# Editing a minibinder against a Vibrionaceae lytic transglycosylase domain protein

The site poses an awkward chemical problem: its few exposed nonpolar side chains lie among aspartates and glutamines, and a binder that covers such polar groups has to make up for the water it displaces. The target is a lytic transglycosylase domain-containing protein from Vibrionaceae, and the sequence here may be just one domain of it. All structures and changes in binding below are computed predictions, not measurements.

Target sequence: MKYLILLCLISPLSFASCFEEVSDKYRIHEKLLRAIAYTESRYVGDAVNCKNSNKSCDYGFAQINLSEWESKLKEFDISLLDLQDPCQNLHFGGWVLAMNFKTHGRNWNSVGAYNAGFSKKMKSARAKYIALVKMNLRKIESGQIQ

Starting binder, 66 residues: QTMDREEVYAQLRENPEAVFAEVREYARKHRDNPWKKSGLRTVVRNYHAAGVLTDEQARELMAEAA

Backbone model:
């Protein structure tokens, strides 16, 4: 009994409760959340990407852009330390996607806008992101990635 | 992405005592918040593995975030 419980805690499902909680809270399919997180960070909780000319950085599991979300992060009392935690990062990313669904509908364009926003000039960037998310979703559904 | 992550950890290693103090203050500020404490334990493990925190510092912060 004791060793079986320990083996479950060590399993590759260490993020499973976070995906389930965010999925339930925001009504986003769990495998879609997994596909987005894998696309953004390959499940690396402390991933950082500071590649743009304005020196903005994307942080963590769901690659939260700090300059874009500065006022909402402050409003929610979410710090850079919080964003390094995969679960808290995913929770904020889930909220962002939920807002996209609320304002523009539950569709792939809203998923693409998670990465590239909704402006007309970003149509090609959204399409590229959508293709990546769909590819990773298929890998998750087939068991190629968790 | 891993290159940018390593640059961040290199910067943190430049002033590790300030980093330790910042995490400790955050843990104390949120000692009654189980959600944030759970996340802080992850931060402490990452900083320890990256050589930002000593063994003693990591043990102290894990106790603070327990």
């Amino acid at each position: 009994m004791k060793y079986l419980i320990l083996l479950c805690l060590i399993s590759p499902l260490s993020f499973a409760s976070c995906f389930e909680e965010v999925s339930d809270k925001y009504r986003i399919h769990e495998k879609l959340l997994r596909a987005i997180a894998y696309t953004e960070s390959r499940y690396v909780g402390d991933a950082v990407n500071c590649k743009n000319s304005n020196k903005s950085c994307d942080y963590g599991f769901a690659q939260i852009n700090l300059s874009e979300w500065e006022s909402k992060l402050k409003e929610f009392d979410i710090s850079l330390l919080d964003l390094q935690d995969p679960c808290q990062n995913l929770h904020f990313g889930g909220w962002v996607l939920a807002m996209n669904f609320k304002t523009h509908g539950r569709n792939w364009n809203s998923v693409g806008a998670y990465n590239a926003g909704f402006s007309k000039k970003m149509k090609s960037a959204r399409a590229k992101y959508i293709a990546l998310v769909k590819m990773n979703l298929r890998k998750i559904e087939s068991g190629q990635i968790q | 992405q891993t290159m940018d992550r390593e640059e961040v950890y290199a910067q943190l290693r430049e002033n590790p005592e300030a980093v330790f103090a910042e995490v400790r203050e955050y843990a104390r500020k949120h000692r009654d918040n189980p959600w944030k404490k759970s996340g802080l334990r992850t931060v402490v493990r990452n900083y320890h593995a990256a050589g930002v925190l000593t063994d003693e510092q990591a043990r102290e912060l894990m106790a603070e975030a327990a």

In the starting model, binder helix 1 lies along a target loop, with R5 and Y9 engaging target D46, and D4 and V8 resting against target V48. Binder helices 2 and 3 cover the target's stretch from D77 to H91. Each candidate is made from the baseline, the best design so far, and compared with it.

## Helices 2 and 3 around target L81 and D82

The Y9E/Y26R/Y47W candidate, set against the starting baseline, is predicted to be a far weaker binder. In the baseline, all three tyrosines form hydrogen bonds: Y9 with target D46, Y26 with target S79 and D82, and Y47 with target Q84. The candidate cannot be placed reliably, so its contacts are unknown. A glutamate facing target D46 could be repelled, but no single edit can be blamed.

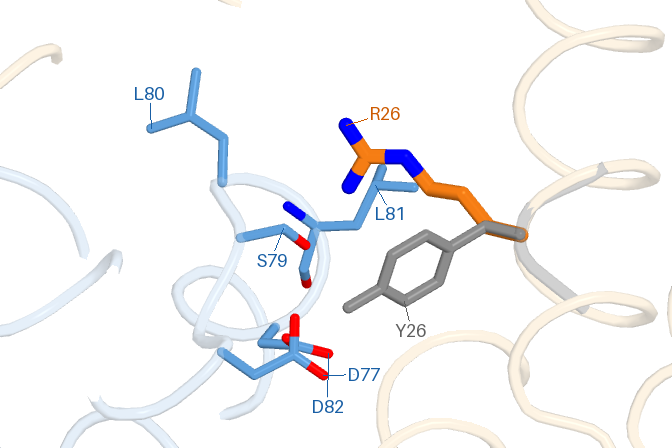
Y26R laid onto the baseline pose near target S79, L81 and D82, with the old side chain in gray, the new one in orange and target residues in blue. Each close-up shows one of several predicted models, with close polar atoms joined by dashes; only those that persist from model to model count as bonds in the text.

Y26H alone improves predicted affinity for the target. This helix 2 position gives up its contact with target S79, while the histidine still lies against target L81 and hydrogen-bonds to D82. Nearby, binder E22 now meets target L81, and binder K29 forms a salt bridge with target D77. The smaller ring may let the helix settle more comfortably. Y26H enters the baseline.

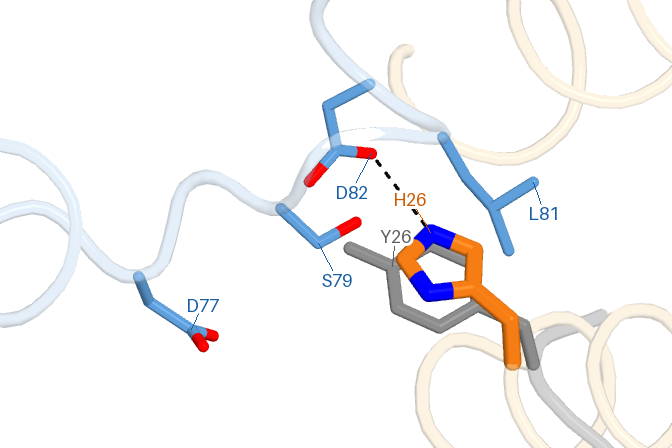
Y26H beside target D77, S79, L81 and D82.

With K29R/G39L/Y47M, the binder is expected to bind far less avidly. The edits replace the lysine paired with target D77, a helix 3 glycine that grazes target D85 and Q88, and the tyrosine bonded to target Q84. No dependable pose emerges. Leucine may be too bulky for the glycine's place, and methionine lacks the tyrosine hydroxyl, though these effects cannot be separated.

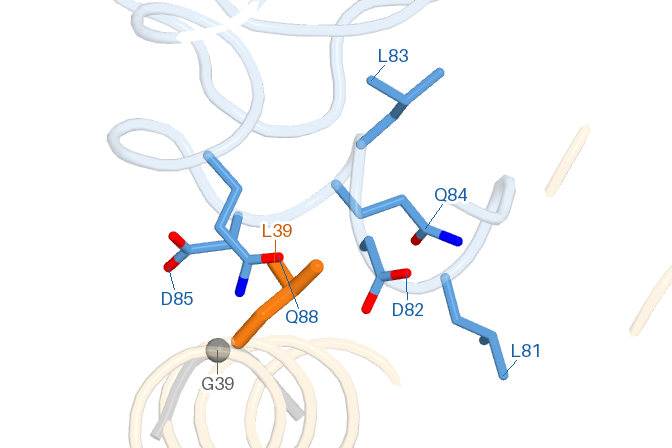
G39L superimposed on the baseline pose, near target D82, D85 and Q88.

Were the binder to take on P34A, the predicted result would be essentially no change in binding. Neither proline nor alanine keeps a lasting contact with the target from this helix 3 position, which fits the outcome. The baseline retains P34.

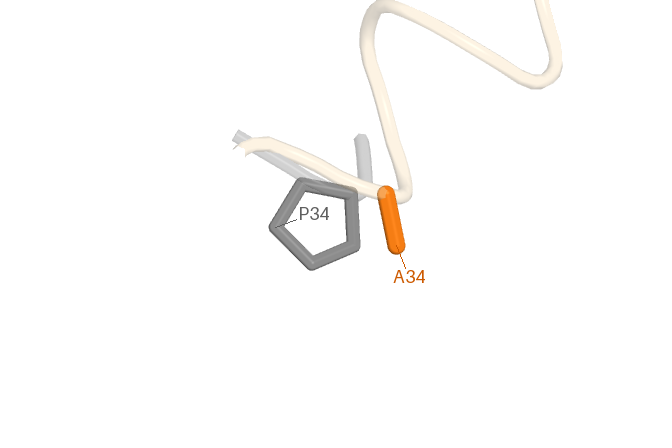
P34A, with no target residue near enough to be drawn.

The V43T candidate is modelled as a weaker binder than the baseline. On helix 3, valine sits against target L81 and Q84. Threonine stays on target L81 and hydrogen-bonds to its backbone, but leaves Q84. Binder R5 gains contact with target V48 and binder T42 bonds to target D85, while binder K36 loses its salt bridge to target D77. The new hydrogen bonds perhaps fail to repay the cost of putting a hydroxyl where a methyl group meets a leucine.

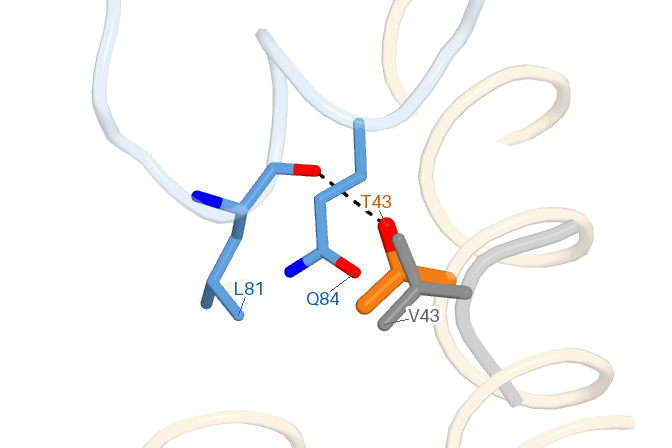
V43T next to target L81 and Q84.

## The helix 1 loop contacts and the acidic patch by helix 3

D4T greatly weakens predicted affinity. The helix 1 aspartate lies against target V48 and N49 and hydrogen-bonds to the backbone of C50, whereas threonine only brushes V48. Binder M3 picks up a backbone bond to target C50 and binder V23 reaches target L81, but binder W35 loses its backbone bond to target Q88. Such scattered changes suggest that the whole binder shifts, so the cause may not be local.

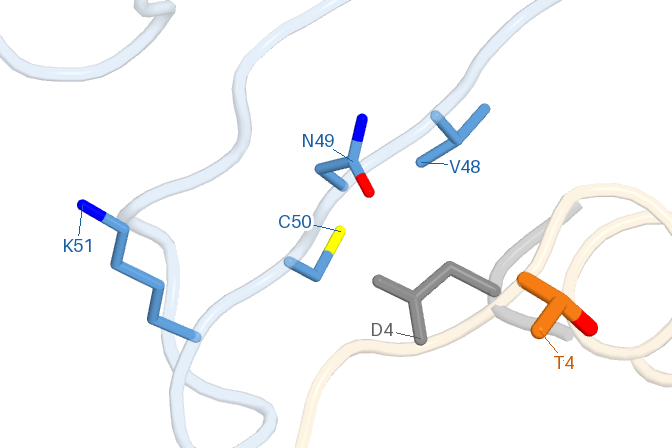
D4T along target V48, N49, C50 and K51.

With R5T/K36R/L40Y, the binder is computed to hold the target much less avidly. On helix 1, threonine trades the R5 salt bridge with target D46 for hydrogen bonds to the backbone of target D46 and V48. On helix 3, R36 reproduces the lysine's contacts with target D77 and D82, while Y40 loses the leucine's contact with target L81. Binder E22 also leaves that leucine, and binder T2 gains a bond to the target V48 backbone. Lost charge pairing and poorer cover of target L81 are both plausible costs.

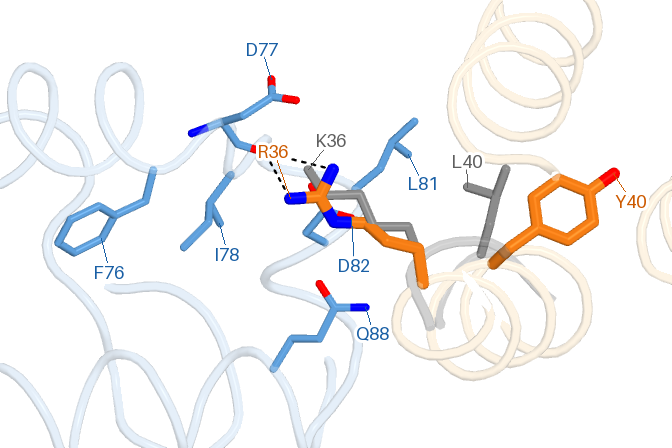
K36R and L40Y near target D77, L81 and D82.

Taking on V23I/K29E/K36S would bring a large predicted loss of binding. In the baseline, V23 only skims target L81, but K29 pairs with target D77, and K36 with target D77 and D82. The candidate has no trustworthy placement. Reversing one positive charge and removing another opposite these aspartates is a likely cause, although the isoleucine's part is unknown.

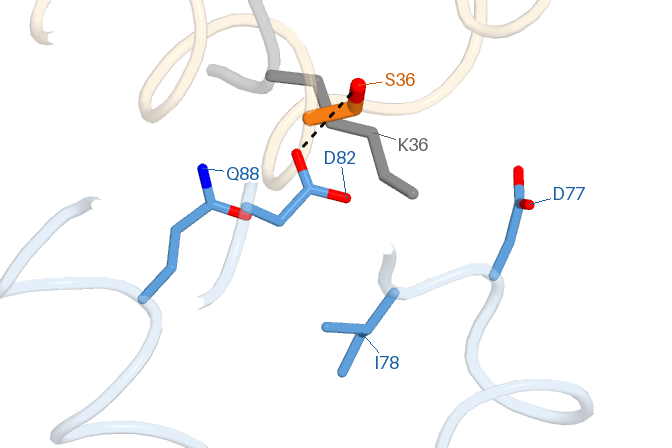
K36S with target D77, I78, D82 and Q88.

Against the baseline, the Q1N/R5M/K36R candidate is a far weaker binder in the model. At the binder's N-terminus, a glancing contact with target V48 becomes a bond between backbones. M5 rests on target D46 and V48 but cannot form the arginine's salt bridge, and binder Y9 no longer presses against target D46. R36 bonds to the backbone of target F76 and D77 and keeps the salt bridge to D82, losing the one to D77. Poorer charge pairing in both regions may explain the drop.

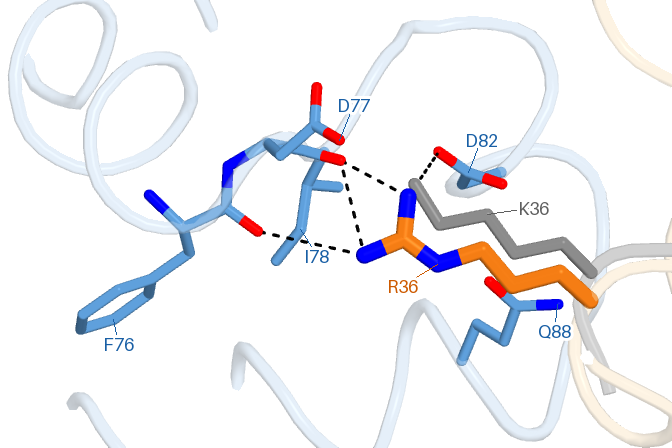
K36R among target F76, D77 and D82.

G39A lowers the computed affinity. The added methyl group on helix 3 reaches target D82 and D85, and binder T42 and N46 gain hydrogen bonds to target D85 and Q84, respectively. In exchange, binder E22 and L40 come away from target L81, and binder K29 loses target D77. Even a methyl group seems to act as a wedge here, creating contacts in one place while opening the interface in another.

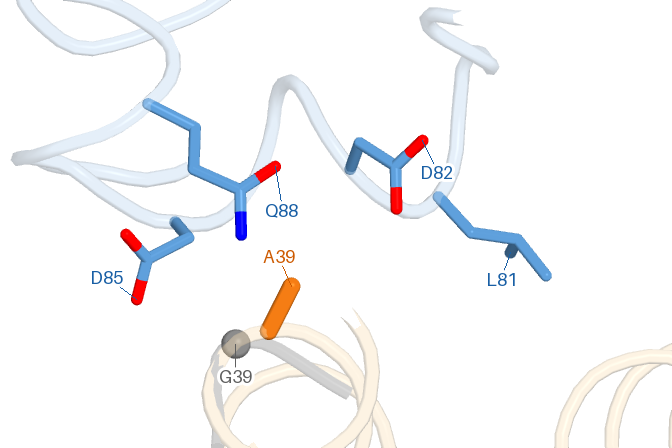
G39A facing target L81, D82, D85 and Q88.

## Helix 1 and the surface around target V48

With V8F/V19T/E22K, the binder is predicted to bind more avidly. On helix 1, valine reaches only target V48, whereas phenylalanine spans target V48, Y59, L80 and Q84. Binder R5 also gains contact with target V48. On helix 2, position 19 has no lasting target contact before or after, and K22 touches target L81 more lightly than the glutamate does.

An aromatic ring burying a largely nonpolar surface is an attractive explanation, but no candidate isolates V8F, and E22K also makes the binder less negative near an acidic site. All three edits join Y26H in the baseline.

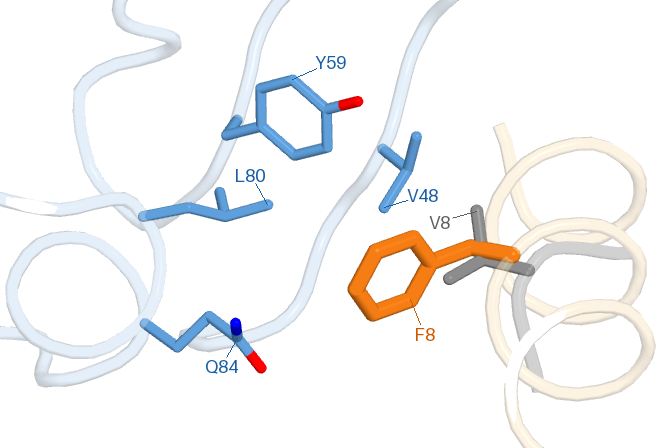
V8F with target V48, Y59, L80 and Q84.

Were the binder to adopt D4S/R5Q/L40E, the modelled result would be a loss of binding. S4 preserves the aspartate's contacts with target V48, N49 and C50. Q5 hydrogen-bonds to target D46 without the arginine's salt bridge, and binder E40 lacks even the leucine's light touch on target L81. Binder T2 and H30 gain bonds to target V48 and D77, respectively, while binder W35 loses its bond to target Q88. The missing salt bridge may contribute, as may the disturbance of helix 3.

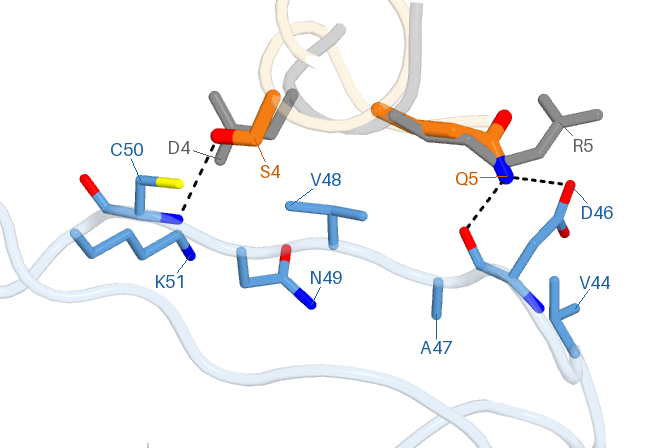
D4S and R5Q beside target D46, V48, N49 and C50.

The D4N candidate is predicted to be about equivalent to the baseline. Asparagine keeps only a faint contact with target V48, giving up target N49 and the bond to the C50 backbone, and binder R5 slips off target V48. These contacts therefore look dispensable in this baseline, and their loss alone does not readily explain the D4T result in the earlier one. D4 stays.

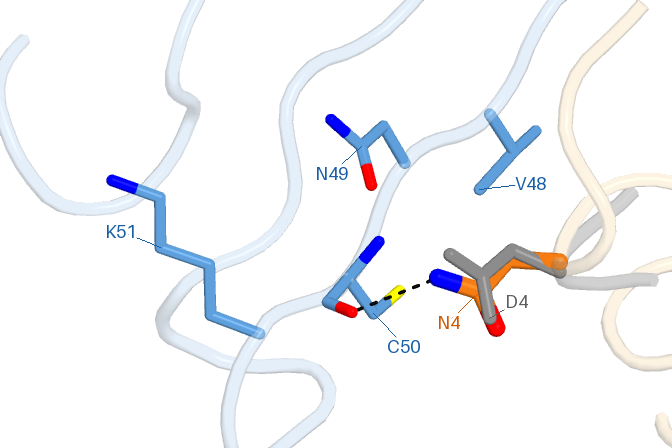
D4N along target V48, N49, C50 and K51.

## Helix 3 and the N-terminus

K36E sharply weakens predicted affinity. The baseline lysine hydrogen-bonds to the backbone of target D77 and lies against D82, with which it forms a salt bridge. With glutamate, the binder finds no reliable pose. This lone edit ties the loss to position 36, most likely because a carboxylate cannot donate the hydrogen bond and is repelled by the target's aspartates.

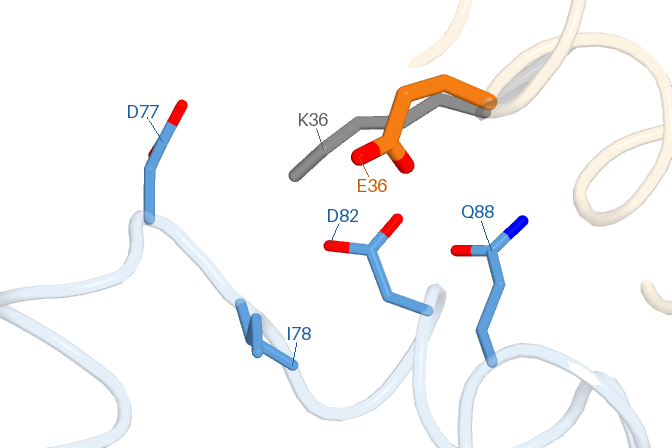
K36E overlaid on the baseline pose near target D77, I78, D82 and Q88.

With W35S/K36A/G39R, the binder is expected to bind much less avidly. In the baseline, W35 leans on target Q88 and H91 and bonds to Q88 through its backbone. Neither S35 nor A36 holds a lasting target contact, and binder Y9 stops pressing on target D46. R39 does form a salt bridge with target D85 and touches C87, but this apparently cannot make up for the lost tryptophan and lysine contacts, and its bulk may itself displace helix 3.

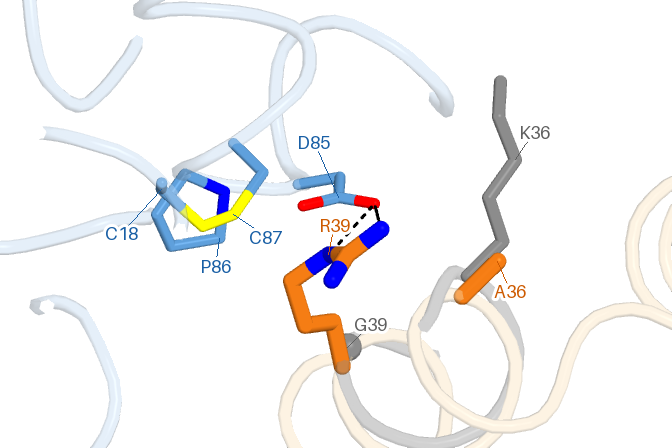
G39R and K36A with target D85, P86 and C87, the old binder laid onto the new pose.

Adopting Q1N alone would leave predicted binding about the same. The glutamine's contact with target A47 gives way to a backbone-to-backbone hydrogen bond with target V48. A probably mobile chain end seems to accept either arrangement, and the baseline keeps Q1.

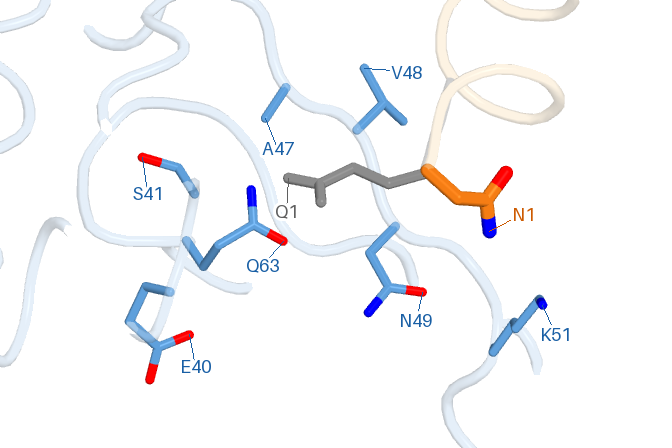
Q1N near target A47, V48 and N49.

## The interface as a whole

The best design carries V8F/V19T/E22K/Y26H. It is predicted to bind far better than the starting design, and its interface is modelled with confidence.

Final binder: QTMDREEFYAQLRENPEATFAKVREHARKHRDNPWKKSGLRTVVRNYHAAGVLTDEQARELMAEAA

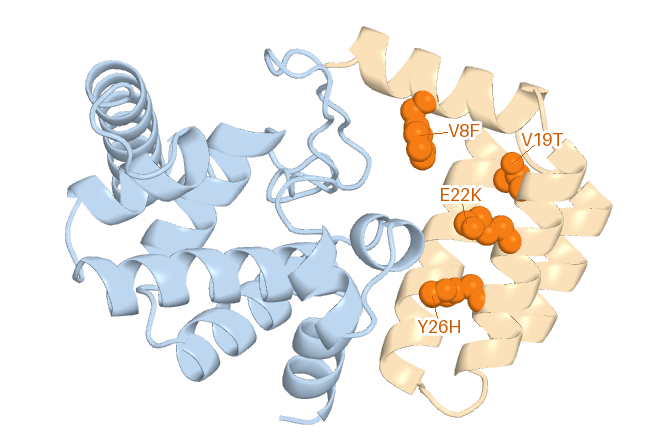
The final complex, with the target in pale blue, the binder in pale orange and the side chains changed by V8F/V19T/E22K/Y26H as orange spheres.

The predictions favor a binder that covers the target's nonpolar side chains and meets its aspartates with positive charges or hydrogen-bond donors. On helix 1, that means an aromatic F8 reaching target V48, Y59 and L80, although its benefit is seen only together with T19 and K22. On helix 2, histidine is preferred to tyrosine at position 26, against target L81 and D82. On helix 3, single edits support lysine at 36 for target D77 and D82, glycine at 39 for a close approach, and nonpolar valine at 43 for target L81.

The best design also pairs binder R5 and Y9 with target D46, binder K29 with target D77, binder W35 with target Q88 and H91, and binder Y47 with target L81 and Q84. These basic and aromatic residues are changed only in combination, so their individual worth is uncertain. Q1N, D4N and P34A are each tolerated.

The predictions disfavor an acid at binder position 36, threonine at 4 or 43, added bulk at 39, and combinations that strip positive charge from opposite the target's aspartates. They also caution against judging an edit by the hydrogen bonds it adds, since these often come at the expense of contacts elsewhere.